Student: The target is a YbjN domain-containing protein from Arthrobacter, with this sequence: MTPDEPRDPAPPLDGGQGLKNALRRVFDAQIPNYGDYNLVYAARHAGRGEAVTADTGYVIGYRWKPVELMIAPVDLTAITSAGVPVEVNMTNLAHALQWDDDDSYEVGTSTGRAFRFGVSEAPVLDIGPGSPLRLAQDDDVTDFRAFMESFISMA

The starting minibinder has this one: PREFERVEMTHEEARRRLAELERIAAESEGREGEIAKANAIRLRRRIRDNPESERVIAWLEVP

Modelled complex:
Amino acid sequence: MTPDEPRDPAPPLDGGQGLKNALRRVFDAQIPNYGDYNLVYAARHAGRGEAVTADTGYVIGYRWKPVELMIAPVDLTAITSAGVPVEVNMTNLAHALQWDDDDSYEVGTSTGRAFRFGVSEAPVLDIGPGSPLRLAQDDDVTDFRAFMESFISMA
Amino acid sequence: PREFERVEMTHEEARRRLAELERIAAESEGREGEIAKANAIRLRRRIRDNPESERVIAWLEVP
């Protein structure tokens, strides 16, 4: 039996709840999370058409009350912290916007820190030497986009 | 301004609340339906992501 057409590349494996839990642990290890933070994974400066290339990204915690982002850098090589988390709230927000060309977000603080990141419903993460893993976060992204629209309107 | 309330529930209460939110979202138009739809999403992900917790905690928008 011979194939009728060229073989397509295998789709990335789903990382499942295990991948989600590993990312959550990076956040929870540094920030008390008594059920007040909603979490989403965001790629650092993800542009249109770019593959997710994983040496760093963010686990972003956000809450509707009080309004706050907590940006925790993550190193995807071993799913570990890549830096001190940064809180962005109404007292230290310098700017917040969404870029028209790739829908990425940018937030900056009064101390001169700036973060540019993108979210997607099913990003492909390149973790260590293994095959890339897909992170299914569609409901998380839906809520996060609504939060960011509100957050930007207040900036 | 939008108002949110913190609601702490058992899993049984959370599933009942989710079913009600989904019904309102399907049956109501305008702001009430839109808020119920958004709240259903918020609660569904809290239930899904906290299966081992005794309590489900969600921040829901007040209509």

Every structure and effect here comes from a computed prediction of the interface, not from a measurement. What does the first mutant, E29G in a binder loop, do?

Tutor: E29 has no contacts to assign, because the starting design cannot be placed reliably on the target. The substitution is predicted to be neutral. With glycine the placement is still uncertain, and the starting design remains our baseline, the best design so far.

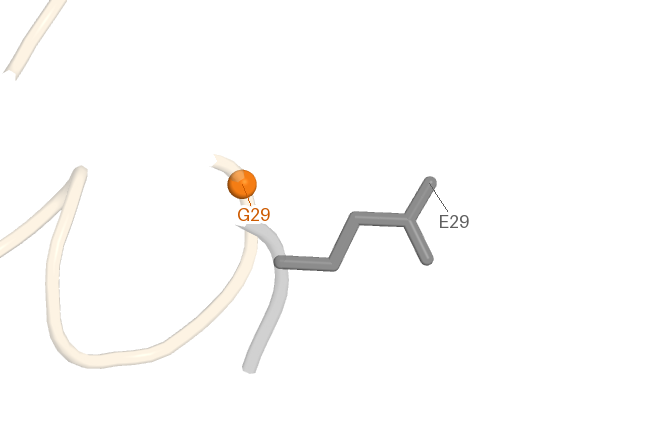
Binder substitution E29G, with the old side chain gray and the new one orange; target residues, blue in close-ups, are too distant to appear. These views use one predicted model apiece and draw its polar contacts as dashes; the text goes by what most predictions agree on, which may be fewer bonds.

Student: What about R55P, in another loop?

Tutor: R55 likewise has no partner we can name. This mutant ranks far better and becomes the baseline. The binder now has a defined position on the target, yet P55 makes no lasting contact, so the effect seems indirect. Proline restricts the backbone and may help set up the second strand, which follows it.

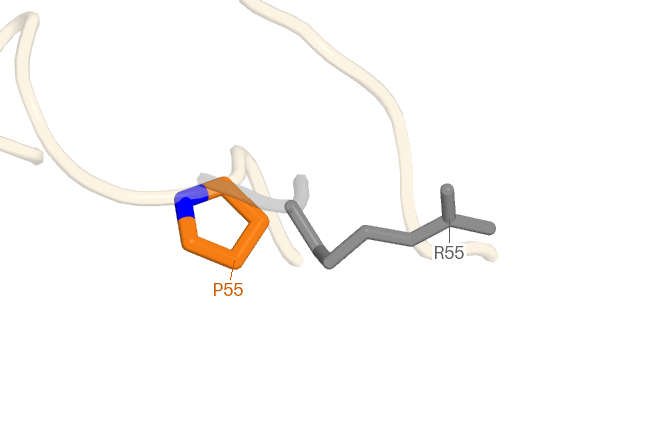
Binder substitution R55P, with no target residue near enough to draw.

Student: With P55 carried forward, how does I41M fare?

Tutor: I41, in the binder's second helix, rests against the target's D139. Methionine there is predicted to be strongly deleterious, and the complex loses its defined arrangement. Both residues are hydrophobic, so shape may be the issue: a compact, branched side chain could fit where a longer, more flexible one does not.

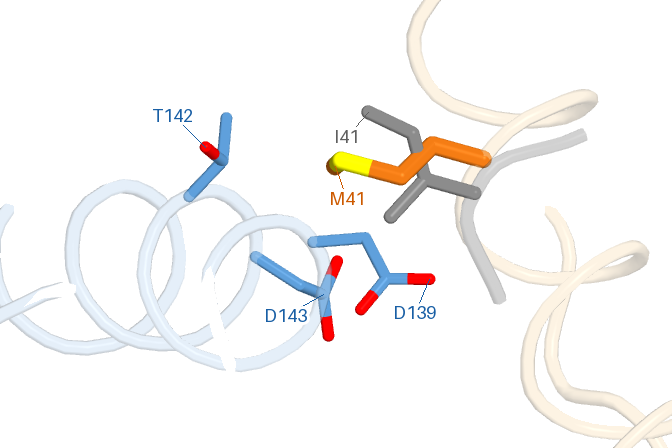
Binder substitution I41M, with target residues D139, T142 and D143.

Student: And I57T, in the second strand?

Tutor: I57 lies against the target's G35. The mutant ranks far worse, with no dependable placement. Glycine has no side chain, which lets a neighbor come close to its backbone. Threonine keeps isoleucine's branching but is smaller and polar, and probably covers that surface less well.

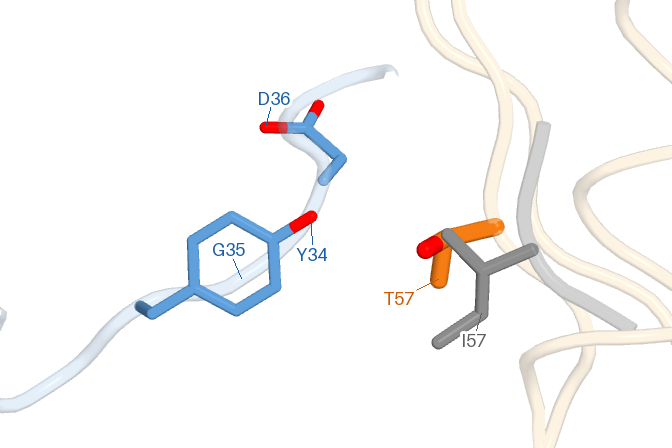
Binder substitution I57T, beside target residues Y34, G35 and D36.

Student: Further along that strand, what happens with W59Q?

Tutor: W59 hydrogen-bonds to the target's D36 and leans on both D36 and K65. This one ranks worse. Glutamine still reaches the target, touching R63 and K65 and hydrogen-bonding to the backbone of W64 and K65. Elsewhere, binder R45 gains contact with target D139, but binder R48 loses its salt bridge to that residue. Binder R46 also gives up its hydrogen bond to target N38 and sits near the like-charged target R24. The broad tryptophan ring may help keep the rest of the interface aligned.

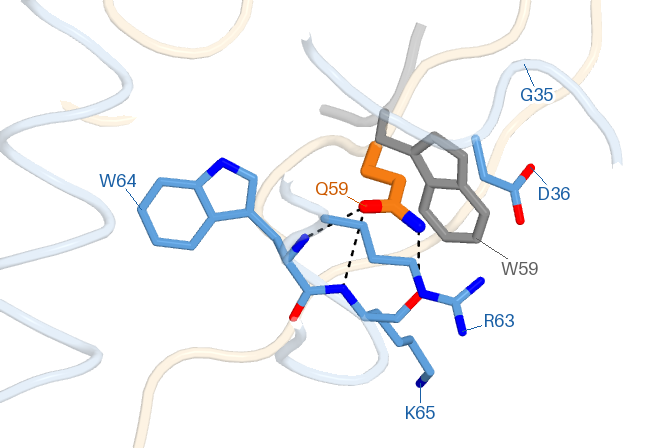
Binder substitution W59Q, with target residues D36, R63, W64 and K65.

Student: Back in the second helix, what does R42M do?

Tutor: R42 forms a salt bridge with the target's D143 and lies against its W64. The substitution is predicted to be highly deleterious, leaving the binder without a clear position. Methionine keeps a long side chain but has no charge, which suggests that pairing with the aspartate matters.

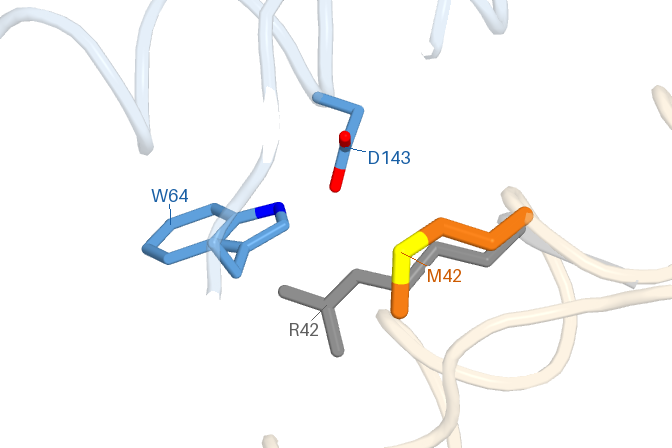
Binder substitution R42M, laid onto the earlier design's pose, with target residues W64 and D143.

Student: One turn along the helix, how about R46Y?

Tutor: R46 hydrogen-bonds to the target's N38 and to the backbone of its G35 and Y37. With tyrosine the design ranks far worse, and no trustworthy complex emerges. Arginine's guanidinium group can donate hydrogen bonds in several directions, a network that a stiff ring ending in a hydroxyl probably cannot reproduce.

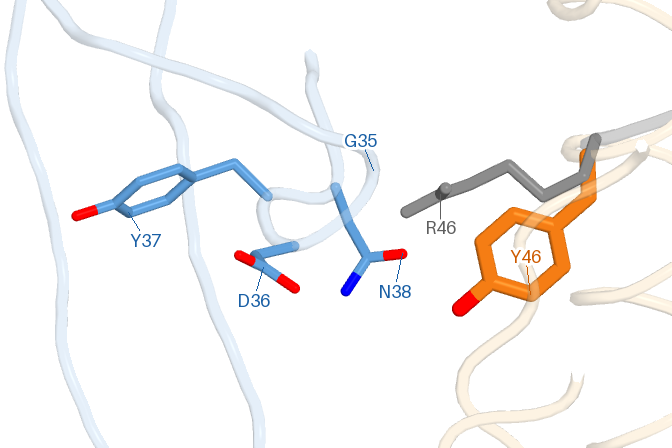
Binder substitution R46Y, overlaid on the earlier design's pose, with target residues G35, Y37 and N38.

Student: What is the effect of R2H, near the binder's N-terminus?

Tutor: R2 sits in a loop and touches the target's W64. Histidine is predicted to be strongly deleterious, and the docking becomes uncertain. Arginine's length may be what lets it reach the tryptophan, though that contact alone hardly explains so large an effect.

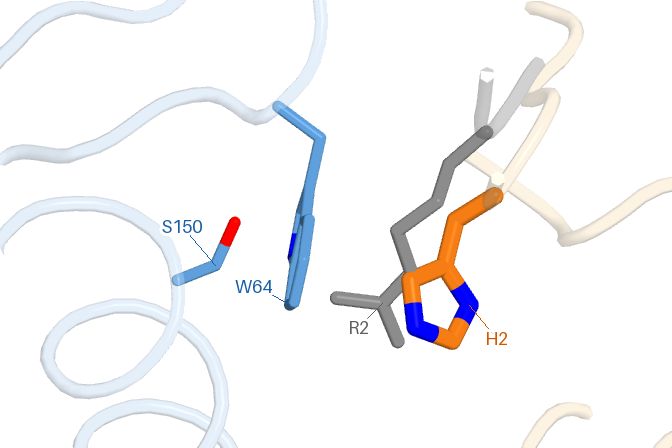
Binder substitution R2H, with target residues W64 and S150.

Student: And D49Y, at the end of the second helix?

Tutor: D49 makes a salt bridge with the target's R24 and a hydrogen bond with its Q17, while lying near the like-charged target D140. The mutant ranks far worse and cannot be positioned with confidence. Losing the pairing with R24, perhaps along with the ring's bulk, seems to outweigh any relief from repulsion.

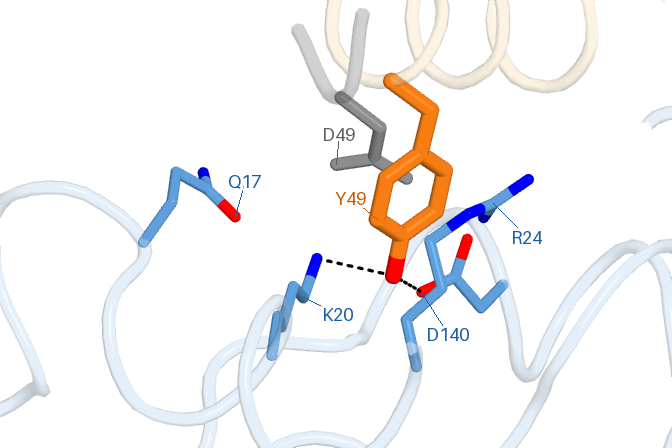
Binder substitution D49Y, among target residues Q17, K20, R24 and D140.

Student: How does the charge reversal R45D fare in that helix?

Tutor: R45 hydrogen-bonds to the target's Y62 and L39 backbone, presses against its D140, and forms salt bridges with D140 and D143. Aspartate is predicted to be highly deleterious, and the binder no longer settles in a clear place. A likely cause is the negative charge, which would face a cluster of target carboxylates.

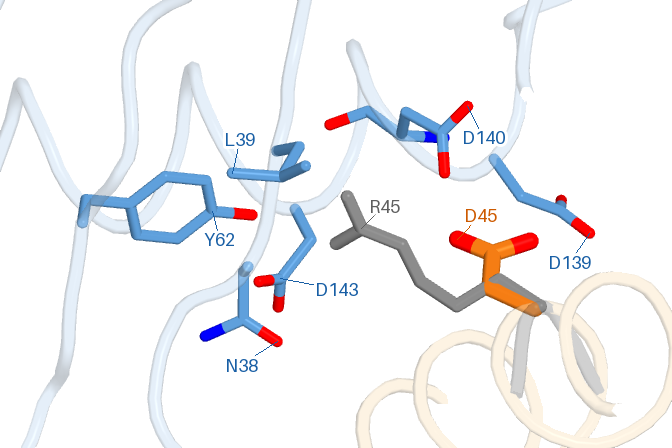
Binder substitution R45D, laid onto the earlier design's pose, with target residues L39, Y62, D139, D140 and D143.

Student: Next door, what about R44H?

Tutor: R44 forms a salt bridge with the target's D139. This mutant ranks far worse, with a placement too uncertain to give contacts. Histidine is shorter and mostly uncharged at neutral pH, so it probably cannot maintain that bridge.

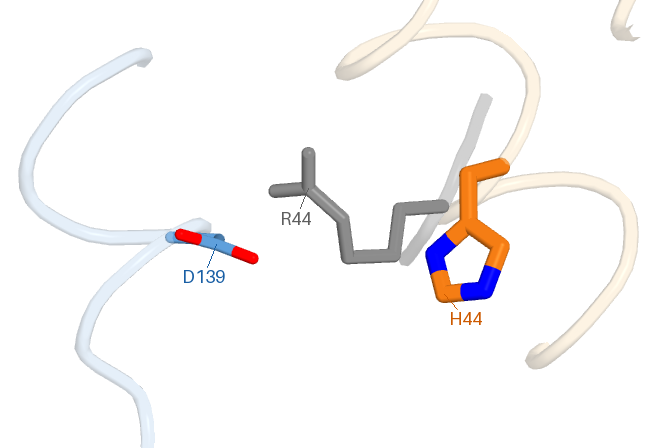
Binder substitution R44H, with target residue D139.

Student: Returning to position 49, what does D49K do?

Tutor: It replaces the aspartate that bonds with the target's Q17 and R24 and sits near its D140. The prediction is strongly deleterious, and no well-defined complex results. Lysine could in principle complement D140, but it would also bring positive charge toward the target's R24 and K20. Together with the tyrosine result, this suggests that the basic neighbors matter more here.

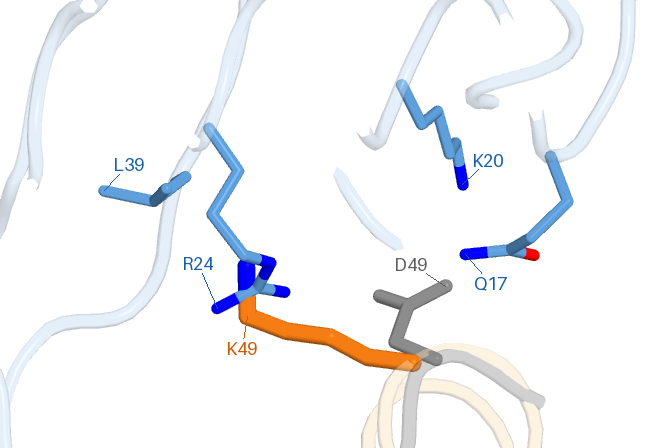
Binder substitution D49K, overlaid on the earlier design's pose, with target residues Q17, K20, R24 and L39.

Student: And at position 45, what does R45I do?

Tutor: It removes the arginine that bridges to the target's D140 and D143 and hydrogen-bonds to its Y62 and L39 backbone. The mutant ranks far better, so I45 joins P55 in the baseline. Isoleucine nestles against target D139 and D143. Meanwhile binder R6 loses its bonds to target D36 and the Y34 backbone, and binder R48 loses its bridge to target D139.

With polar contacts disappearing, the contacts alone do not explain the gain. Perhaps a compact hydrophobic residue lets the helix seat closely without burying a bulky charged group. That would also mean R45D suffers from the charge it adds more than from the arginine it removes.

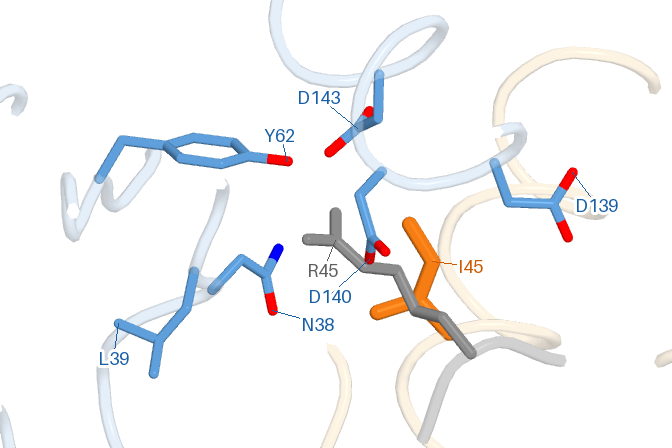
Binder substitution R45I, with target residues L39, Y62, D139, D140 and D143.

Student: On that baseline, how does N50F fare?

Tutor: N50, in the loop after the second helix, has no consistent contact with the target. Phenylalanine is predicted to be beneficial and is carried forward too. F50 has no steady partner either, but other contacts shift. Binder R6 regains its salt bridge with target D36, and binder D49 gains one with target K20. Binder I45 trades target D143 for D140, while binder I41 loses contact with target T142. The benefit is probably indirect, through a small adjustment in how the binder sits.

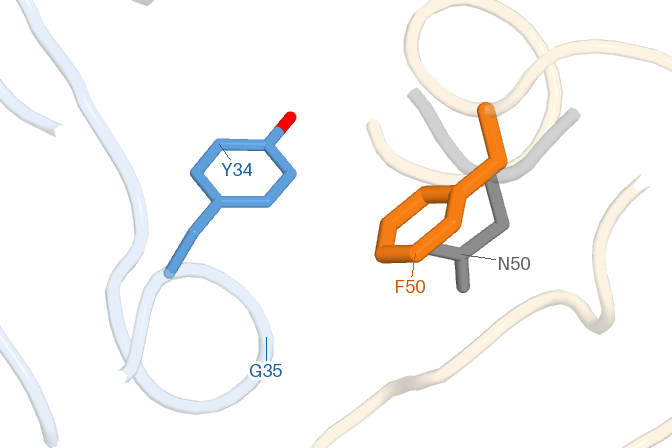
Binder substitution N50F, with target residues Y34 and G35.

Student: What happens with I41L?

Tutor: I41 still rests on the target's D139. Leucine is predicted to be neutral, so the baseline keeps isoleucine. L41 touches target D139, T142 and D143, and binder I45 recovers contact with D143, but the wider contact brings no clear advantage. Either branched residue seems to fit, unlike methionine, although that comparison comes from an earlier baseline.

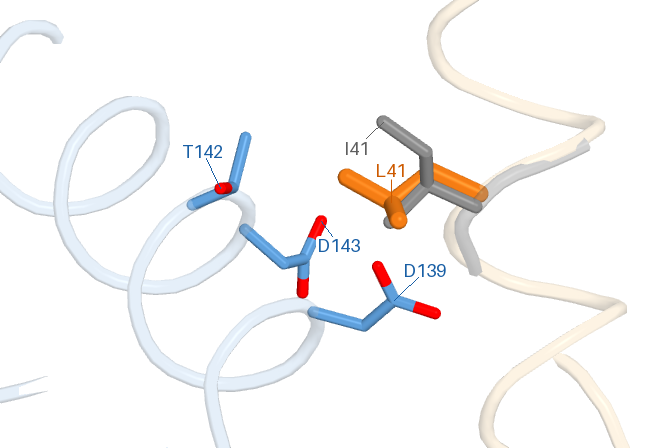
Binder substitution I41L, beside target residues D139, T142 and D143.

Student: How does R42M fare now that I45 and F50 are present?

Tutor: In this baseline, R42's contact is its salt bridge with the target's D143. Once again the mutant ranks far worse. This time the binder keeps a defined position, with methionine against the target's N38, but that contact apparently cannot replace the charge pair.

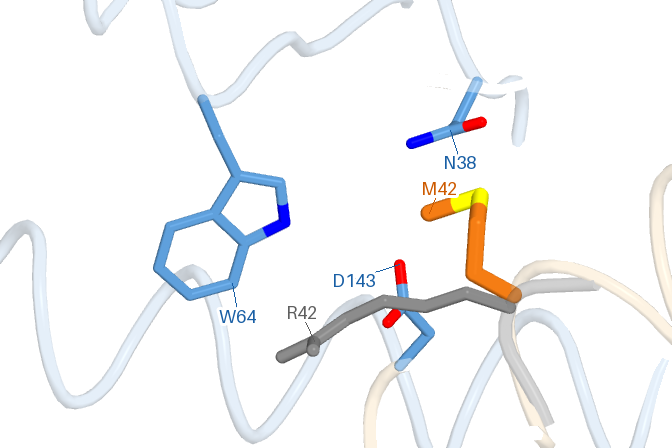
Binder substitution R42M, with target residues N38, W64 and D143.

Student: What about D49P?

Tutor: D49 now bridges to the target's K20 and R24 and lies against R24, still close to target D140. Proline is predicted to be deleterious. It only grazes the target's Q17. Binder I45 gains contact with target D143, but binder R2, R48 and I57 lose touch with target W64, Q17 and G35, respectively. The missing negative charge is a likely cause, and proline may also distort the end of the helix.

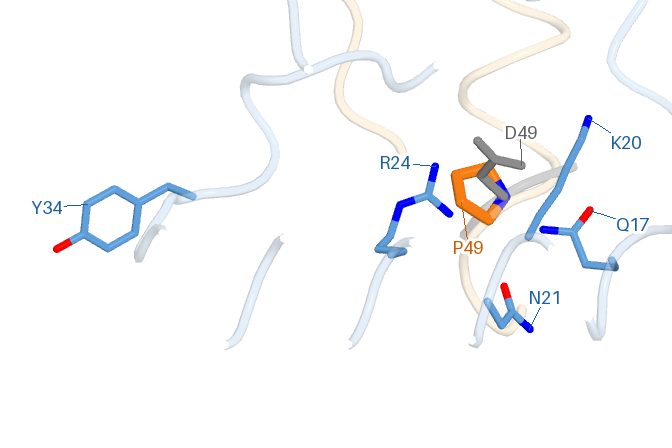
Binder substitution D49P, with target residues Q17, K20, N21, R24 and Y34.

Student: In the first strand, what does F4Y do?

Tutor: F4 lies against the target's W64. The tyrosine mutant ranks worse. Y4 keeps that contact and adds a hydrogen bond to W64, but binder R2 loses its hold on the same tryptophan. The hydroxyl may disturb how these side chains fit together, costing more than the new bond returns.

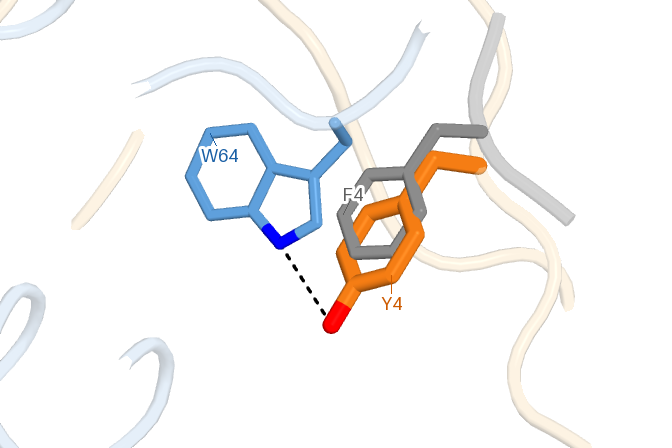
Binder substitution F4Y, with target residue W64.

Student: And R42F?

Tutor: Here an aromatic ring replaces the arginine paired with the target's D143. It is predicted to be strongly deleterious, and the binder's position becomes unreliable. Neither methionine nor phenylalanine stands in for R42, which supports the inference that this position needs its positive charge.

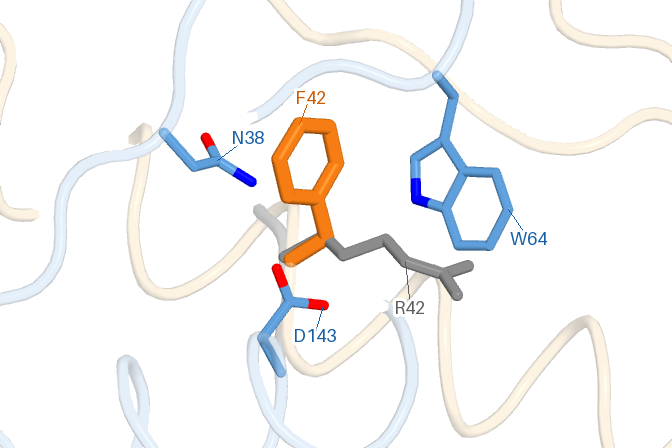
Binder substitution R42F, with target residues N38, W64 and D143.

Student: Which design is best overall?

Tutor: The one carrying R55P, R45I and N50F. It ranks far better than the start, and its interface is predicted with confidence. Its sequence is: PREFERVEMTHEEARRRLAELERIAAESEGREGEIAKANAIRLRIRIRDFPESEPVIAWLEVP

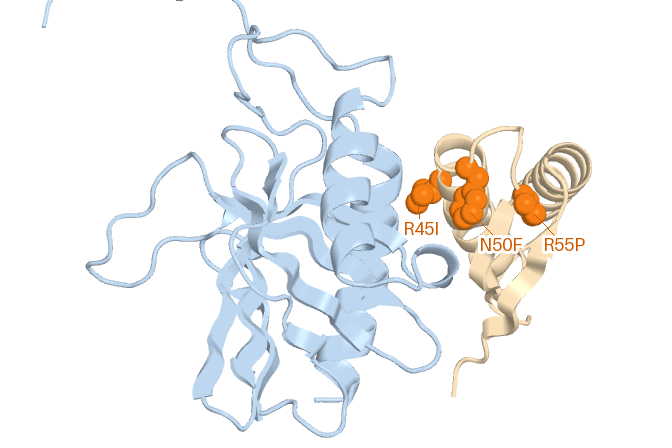
The whole final complex, with the target pale blue, the binder pale orange and the side chains that differ from the start as orange spheres.

Student: So what does this target want from a binder?

Tutor: The predictions favor a second helix that combines well-placed charges with compact hydrophobic residues. Binder arginines at 42, 44 and 48 pair with the target's D143, D139 and D140, respectively, though no mutant tests 48. Binder R46 hydrogen-bonds to target N38 and the nearby backbone, and an aspartate at 49 meets target K20 and R24. At binder positions 41 and 45, branched hydrophobic side chains are favored even beside target aspartates: isoleucine or leucine at 41, and isoleucine at 45.

Outside the helix, the favored design sets R2 and F4 against target W64, I57 against target G35 and W59 against target K65, with R6 pairing with target D36. Its loop residues P55 and F50 appear to help indirectly.

The predictions disfavor removing the charges at binder positions 42, 44, 46 or 49, putting an acid at 45 or methionine at 41, and using histidine at 2 or more polar residues at 4, 57 and 59. They also caution against judging a side chain by its polar contacts alone, since fit seems to matter here as well as charge.